Side-chain swaps in a nanobody against an EF-hand protein

The target was an EF-hand domain-containing protein from Owenia fusiformis.

Target sequence: MTGNAQDIPSEKKLRDFPITWLRKNLTIIIAHDIDHDGYPGYNDFMTIAQRLIKHGNVKGKAADDVIEFFRSYAKPPKDGARSEIMGKRSLGEFVTAAWKAEHNPGVIDLLRSKYSRMFKIFDLDSSGYITFDEYLVFWRVYDLDLRFAKMQFDYMDTDGDGKISEEEFVNAAVDYYTSLDADTPNRFYGPLINY

Starting nanobody, numbered sequentially rather than by an antibody scheme: QVQLVESGGGLVQAGGSLRLSCAASGYIDSILRIGWFRQAPGKEREGVAAMDWDDDDTLYADSVKGRFTISRDKGKNTVYLQMDSLKPEDTATYYCAAEVAQGSFWYTLQWGQGTQVTVSS

Structure prediction before any mutation:
């Protein structure tokens, strides 16, 4: 299922990655690059949080939780300082980082935890499920083409009950990041960009 | 996950040299970059030198260029900081840090426990 970590090349070019996997990972990066500077950064994550609060009509402590969730991606580690020496990344370096992360089982557990937290944020009524109306908030937040939202919702709704469980949401997210299946219908961040 | 253990610190006269070592273990294939930071008393932690784990590209702070050299023994998963022409202002606790991938644009920094370098005048 996951590949061997020894297969991660240090100088792998974008064309050396499996094409559908590459398109999915480029789509993730583009969805998070709100200001289109080629680099998802602090301002991008704060814009995502602001959109979620607006489109989800989120108020009070719940809004604070949304802000803190997205701020945690830009916050430096405790006791550490951010340094230009640890550096900025090109698009190819972002893709290589994704490849390395996905072949480390400890990192996969962290990814699952992050999307479990994201599920709870988008479960606006705290029902334990995401309805289609709540799911549309996710698509608005990332500025995804809403015409395709129902198709992805139905793909994730494996028992056909009209709502998404935490397990369904997290499994779809992890599968989107990690699967090498060229024929996958998974469009967690909307239609795949052309490459 | 990734563990980092520094060694090689000590007391040295101005103009002298020291070589710091940082041994990496655990899930080291997830390391993107590894490097050295330092923190003098009362000051913020600052980057000193770093290198790409896979391809030896290096970066240096302006204050240490030409005096410090970062290098790696790929067979031992060990990164070195050769510090030459040491000055009293180089006195600090030196920390090894690794940038550990968590996704395309997510990472954490893993830190060693630090090693003291004291440069006497």
């Amino acid at each position: 299922m996951t590949g061997n970590a020894q297969d991660i090349p240090s100088e792998k070019k974008l064309r050396d990655f499996p094409i559908t996997w590459l398109r999915k990972n480029l789509t993730i990066i583009i969805a998070h690059d709100i200001d289109h500077d080629g680099y998802p950064g602090y301002n991008d994550f704060m814009t995502i949080a602001q959109r979620l609060i607006k489109h989800g009509n989120v108020k009070g402590k719940a809004a604070d939780d949304v802000i803190e969730f997205f701020r945690s991606y830009a916050k430096p580690p405790k006791d550490g300082a951010r340094s230009e020496i640890m550096g900025k990344r090109s698009l190819g370096e972002f893709v290589t980082a994704a490849w390395k992360a996905e072949h480390n089982p400890g990192v996969i557990d962290l990814l699952r935890s992050k999307y479990s937290r994201m599920f709870k944020i988008f479960d606006l009524d705290s029902s334990g499920y995401i309805t289609f109306d709540e799911y549309l908030v996710f698509w608005r937040v990332y500025d995804l083409d809403l015409r395709f939202a129902k198709m992805q919702f139905d793909y994730m709704d494996t028992d056909g009950d009209g709502k998404i469980s935490e397990e369904e949401f997290v499994n779809a997210a992890v599968d989107y990041y990690t699967s090498l299946d060229a024929d996958t219908p998974n469009r967690f961040y909307g239609p795949l960009i052309n490459y | 996950q990734v563990q980092l253990v520094e060694s090689g610190g000590g007391l040295v006269q101005a103009g002298g040299s020291l070589r710091l070592s940082c041994a990496a273990s655990g899930y080291i294939d997830s390391i993107l970059r590894i490097g050295w930071f330092r923190q003098a008393p009362g000051k913020e932690r600052e980057g000193v030198a770093a290198m790409d784990w896979d391809d030896d590209d290096t970066l240096y702070a302006d204050s240490v260029k030409g005096r410090f050299t970062i290098s790696r023994d790929k067979g031992k998963n060990t990164v070195y900081l050769q510090m030459d022409s040491l000055k009293p202002e180089d006195t600090a606790t030196y920390y090894c840090a690794a940038e550990v991938a968590q996704g395309s644009f997510w990472y954490t920094l893993q830190w060693g426990q630090g090693t003291q370098v004291t440069v006497s005048s």

Every structure and binding outcome here came from a computed prediction of the interface, not from measurement.

The first candidate made the swaps A50Q and L109Y in the starting nanobody, which served as the template. A50 in CDR2 had rested on target I85, and L109 in CDR3 on target P77. Predicted binding was essentially unchanged, and the template stayed. In a shifted pose, Q50 hydrogen-bonded to the backbone of target M86, and Y109 covered target P76, P77 and M86. Binder R33 lost its salt bridge to target E93, so gains and losses may have cancelled.

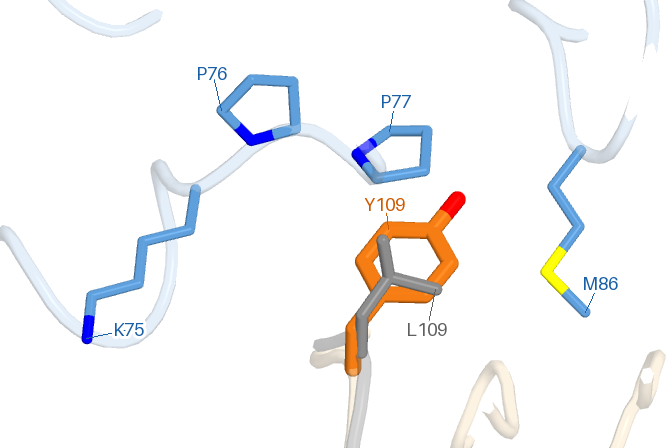
L109Y near target P76, P77 and M86, with the old binder laid onto the new pose, the old side chain gray, the new one orange and target residues blue. Dashes in these pictures mark polar contacts in a single prediction; the text counts only contacts that most of the models share.

Next came D54S in CDR2 and G103I in CDR3. D54 had formed a salt bridge with target K100, while G103 had grazed target A97, A98 and A101. Predicted binding was reduced, and the pair was dropped. The nanobody could not be placed reliably. Serine would give up the charge pairing, and isoleucine might crowd the target helix.

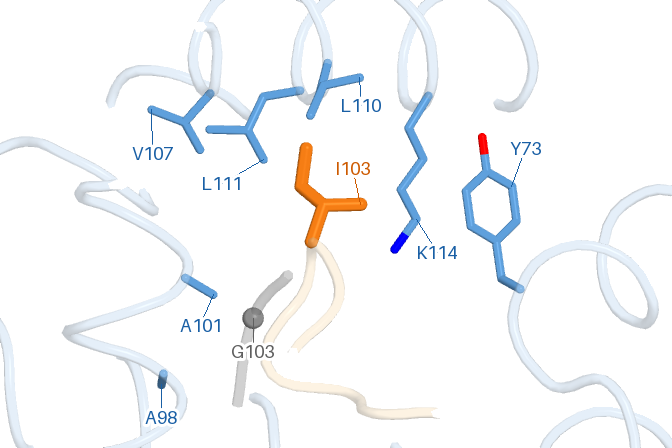
G103I among target Y73, A98, A101 and L110.

R33D was paired with F105L. In CDR1, R33 had lain against target M86, hydrogen-bonded to its backbone and formed a salt bridge with target E93. In CDR3, F105 had nestled among target I28, I29, H32, P40, F45 and F94. These swaps reduced predicted binding and left the pose uncertain. Aspartate could repel target E93, and leucine probably filled the largely hydrophobic pocket less fully than a phenyl ring.

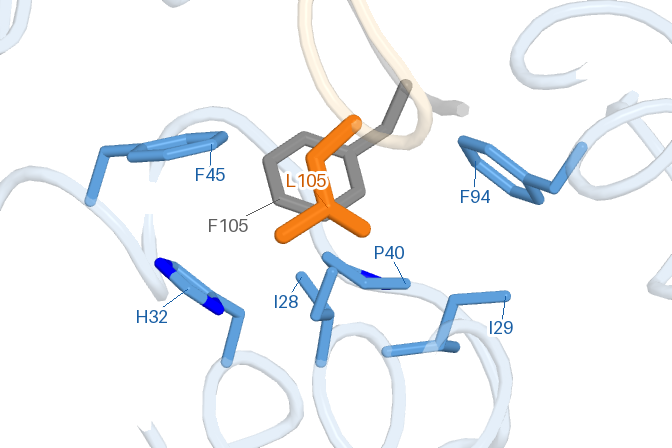
F105L with target I28, I29, H32, P40, F45 and F94.

Another candidate carried Y27H in CDR1 and S104R in CDR3. Y27 had touched target N104, and binder S104 had sat against target I29 and F94. Predicted binding was reduced. No dependable pose emerged, but a long, charged arginine seemed a poor match for those nonpolar neighbours.

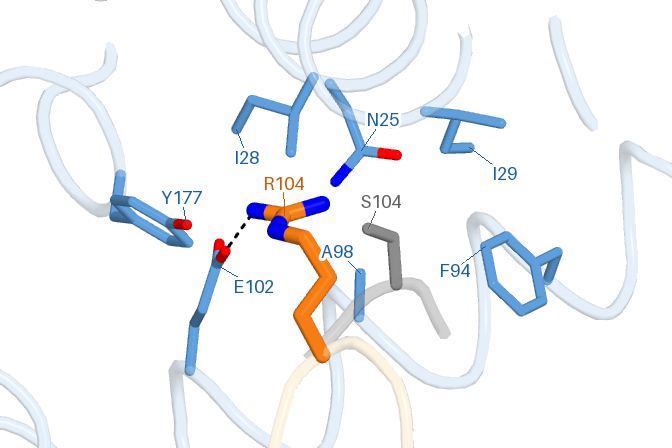
S104R beside target I28, I29, F94 and Y177.

R33Y and G103Q changed the arginine that met target M86 and E93 and the glycine that skimmed the target's helical alanines. The result was reduced predicted binding, with no trustworthy pose. Glutamine may have been too large beside the helix, although its effect could not be separated from the tyrosine's.

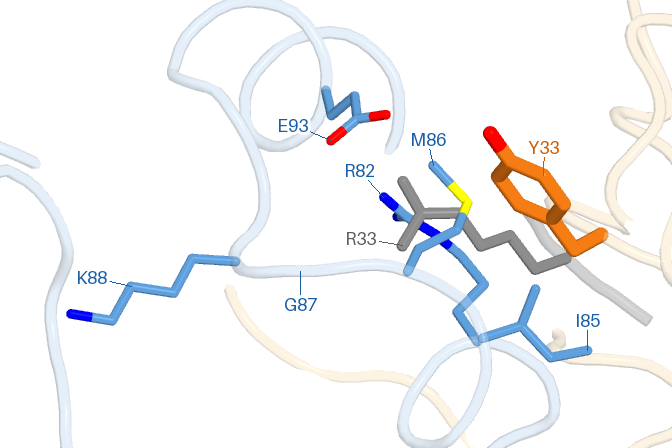
R33Y near target I85, M86 and E93.

L32V and R33N altered neighbours in CDR1, where L32 had leaned on target A97 and R33 had engaged target M86 and E93. Predicted binding was reduced, so the starting design remained the template. The new contacts could not be established, but both shorter side chains may have struggled to reach their partners.

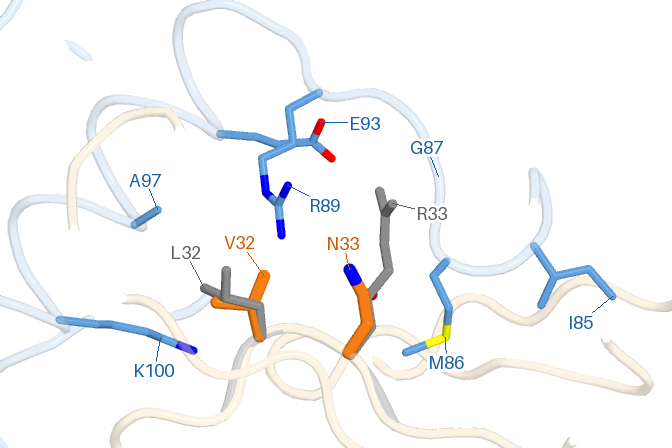
R33N and L32V laid onto the earlier design's pose, near target M86, E93 and A97.

S30N, R33Y and S104L were tried together. S30 in CDR1 had hydrogen-bonded to target N104, R33 had held target M86 and E93, and binder S104 had touched target I29 and F94. Predicted binding was improved, and this candidate became the template.

The pose shifted, and L104 lay against target I28, I29, F94, A98 and Y177. Y33 stayed on target M86 and made a hydrogen bond to target E93 in place of the salt bridge. N30 still touched target N104, without the hydrogen bond. Elsewhere, binder D52 gained a salt bridge to target K12, and binder L59 reached target M86. Burying leucine in a hydrophobic patch was a plausible source of the gain, though no swap was tested alone.

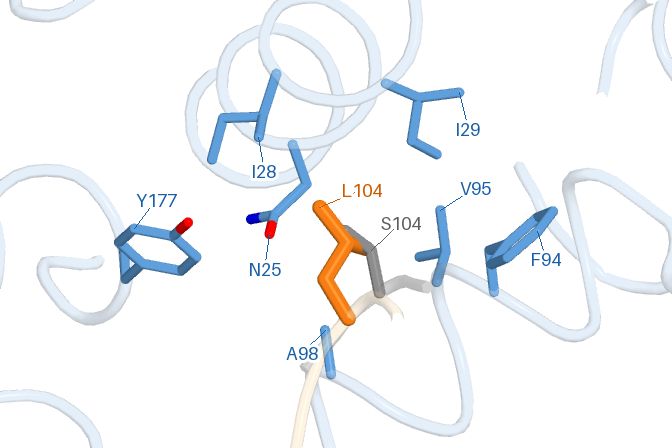
S104L among target I28, I29, F94, A98 and Y177.

The new template received D52S, L59F and G103K. In CDR2, D52 had paired with target K12 and L59 had covered target I85 and M86, while G103 had brushed the target's helical alanines. Predicted binding was reduced. In an altered pose, S52 had no lasting contact, F59 kept leucine's partners and K103 only grazed target A101. Binder W106 gained target F45, but L104 lost target I29, and both L104 and F105 lost target F94. The lysine may have nudged CDR3 out of its hydrophobic seat.

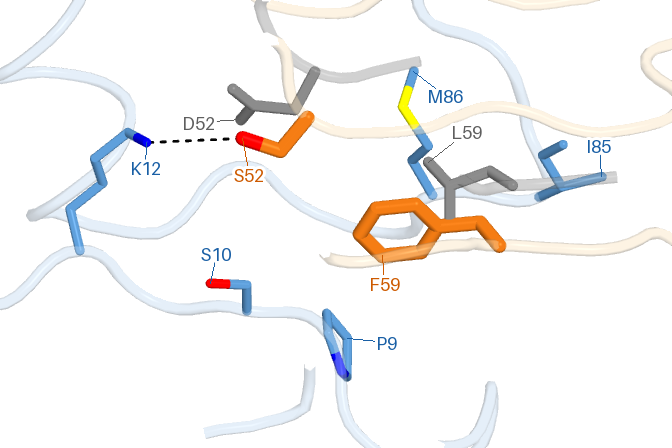
L59F and D52S with target K12, I85 and M86.

D54Q and L104T replaced the acid paired with target K100 and the leucine in the patch around target I28 and F94. Predicted binding was sharply reduced, and the model found no convincing placement. Glutamine lacked the charge for a salt bridge, and the small, polar threonine probably covered the patch poorly.

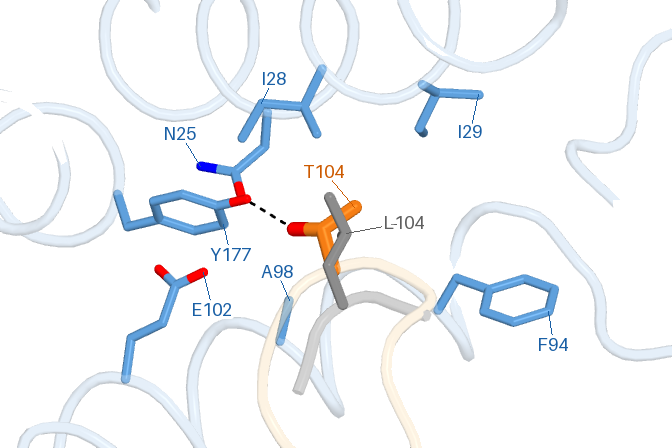
L104T near target I28, I29, F94 and Y177.

The following candidate combined A50L, D54E and L104W. A50 had touched target M86, D54 had paired with target K100, and L104 had occupied the hydrophobic patch. Here predicted binding was greatly reduced, with the pose unresolved. Each swap kept its charge or nonpolar character while adding size, which suggested a problem of fit.

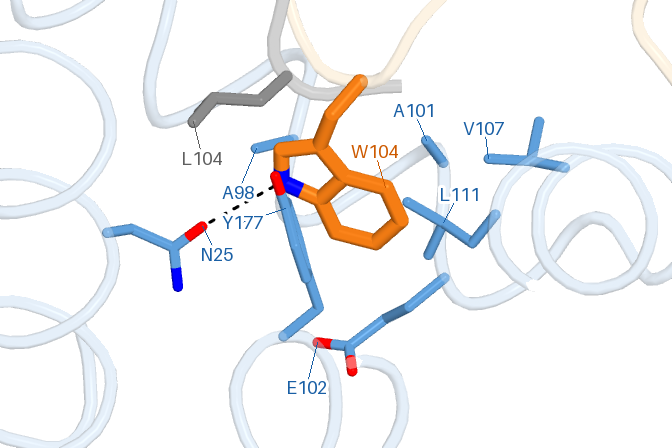
L104W beside target N25, A98, A101 and Y177.

D55R, E99Y and L109I came as a set. D55 in CDR2 had formed a salt bridge with target K12. E99 in CDR3 had formed one with target R89 while touching target R82, and L109 had skimmed target P77, D79, G80 and A81. The set strongly reduced predicted binding and gave no reliable pose. Removing acids that faced basic residues was the likely cost, and R55 could also have repelled target K12.

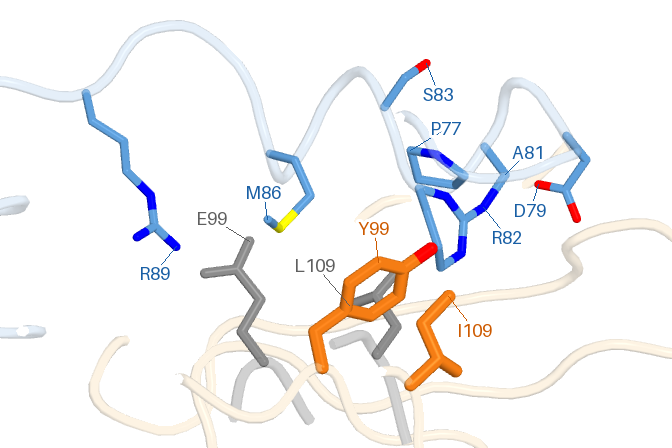
E99Y and L109I near target P77, A81, R82 and R89.

L104Q, F105Y and Y107V all fell in CDR3. L104 and F105 had shared target I28, I29 and F94, while Y107 had touched target P77 and R89 and hydrogen-bonded to the backbone of target R82. Predicted binding was much reduced. Without a credible pose the cause remained an inference: polar groups would be costly to bury in the pocket, and valine lacked tyrosine's reach and hydroxyl.

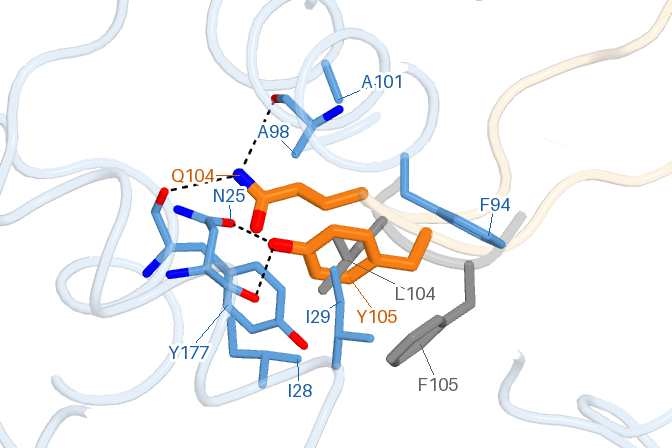
F105Y and L104Q with target I28, I29, F94 and Y177.

V100I and L109F also lay in CDR3. V100 had made no consistent target contact, and L109 had only brushed the target loop around G80. Predicted binding was improved, and both swaps entered the template. F109 settled against target G80, A81 and R82, I100 still had no steady partner, and binder D52 lost its salt bridge to target K12. The flat ring probably covered the loop better than leucine had, although an indirect contribution from I100 could not be excluded.

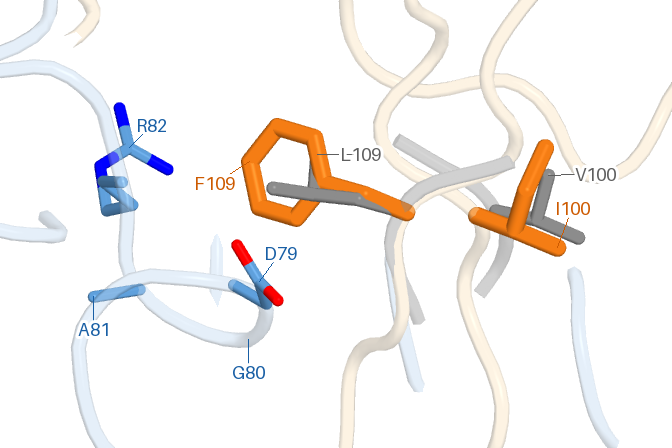
L109F and V100I with target D79, G80, A81 and R82.

Y27M, N30R and G103A were made on that template. Y27 and N30 had both rested on target N104, and G103 had lightly touched target A97, A98 and A101. Predicted binding was reduced by a wide margin. M27 had no stable contact, R30 stayed on target N104, A103 grazed only target A101, and binder W106 lost target K114. These modest changes did not fully explain so large a drop. Glycine may have allowed a loop shape that even alanine disturbed.

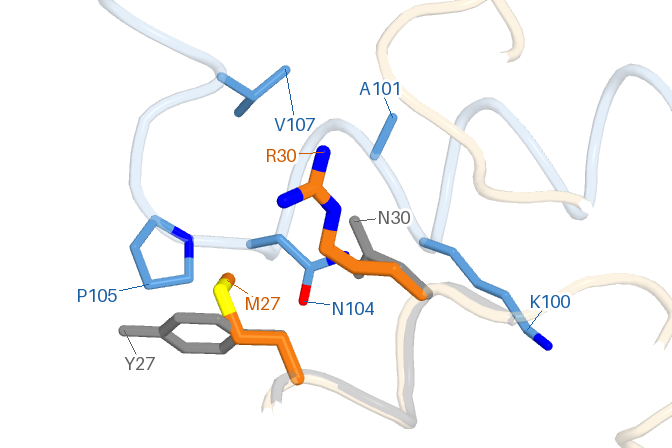
N30R and Y27M near target K100, A101 and N104.

L32T, D56S and E99Q spanned the three CDRs. L32 had leaned on target A97, D56 had lacked a regular partner, and E99 had formed salt bridges with target R82 and R89 while touching target M86. Predicted binding was severely reduced, and no pose could be trusted. Glutamine kept glutamate's shape without its charge, which pointed to the arginine pairings, though the loss of L32 may also have mattered.

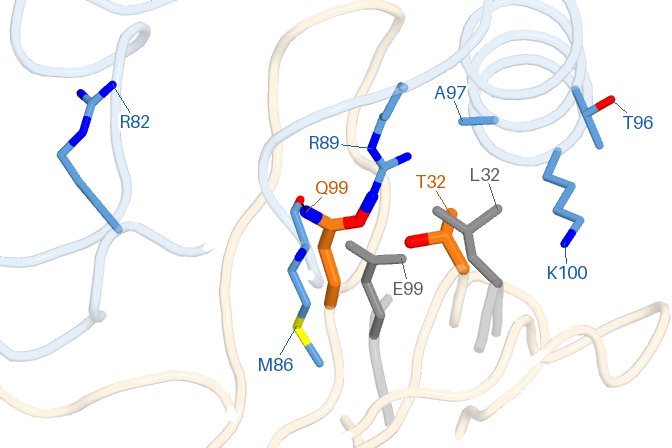
E99Q and L32T with target R82, M86, R89 and A97.

The best design overall carried S30N, R33Y, V100I, S104L and L109F. Its predicted binding was greatly improved over the start, and its interface was modelled with moderate confidence.

Final sequence: QVQLVESGGGLVQAGGSLRLSCAASGYIDNILYIGWFRQAPGKEREGVAAMDWDDDDTLYADSVKGRFTISRDKGKNTVYLQMDSLKPEDTATYYCAAEIAQGLFWYTFQWGQGTQVTVSS

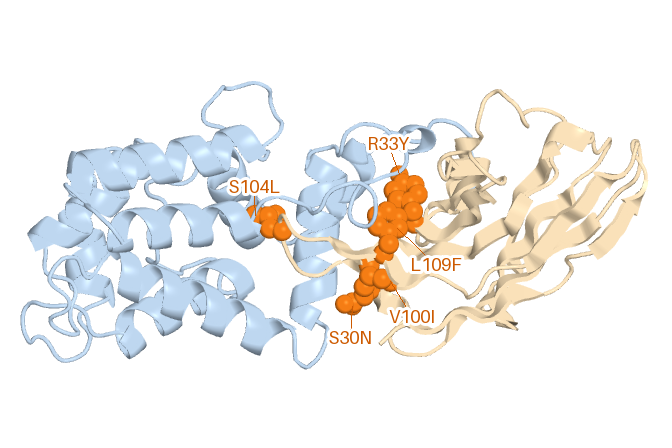
The whole final complex, with the target pale blue, the binder pale orange and side chains that differ from the start as orange spheres.

The predictions favored a hydrophobic CDR3 tip, with binder L104 and F105 against the target surface around I28, I29 and F94, and W106 on target Y73 and K114. Aromatic rings flanked it: binder F109 on the target's G80 to R82 loop, Y107 on target R89, and Y33 on target M86 with a hydrogen bond to target E93. Acids suited the target's basic residues, with binder E99 meeting R82 and R89, D54 meeting K100, and D52 meeting K13 in the final model. Because swaps came in groups, lessons about single positions remained inferences. On that basis, the predictions favored keeping glycine at binder position 103 and avoiding the loss of those acids, polar or oversized side chains at 104, and replacement of the phenylalanine at 105.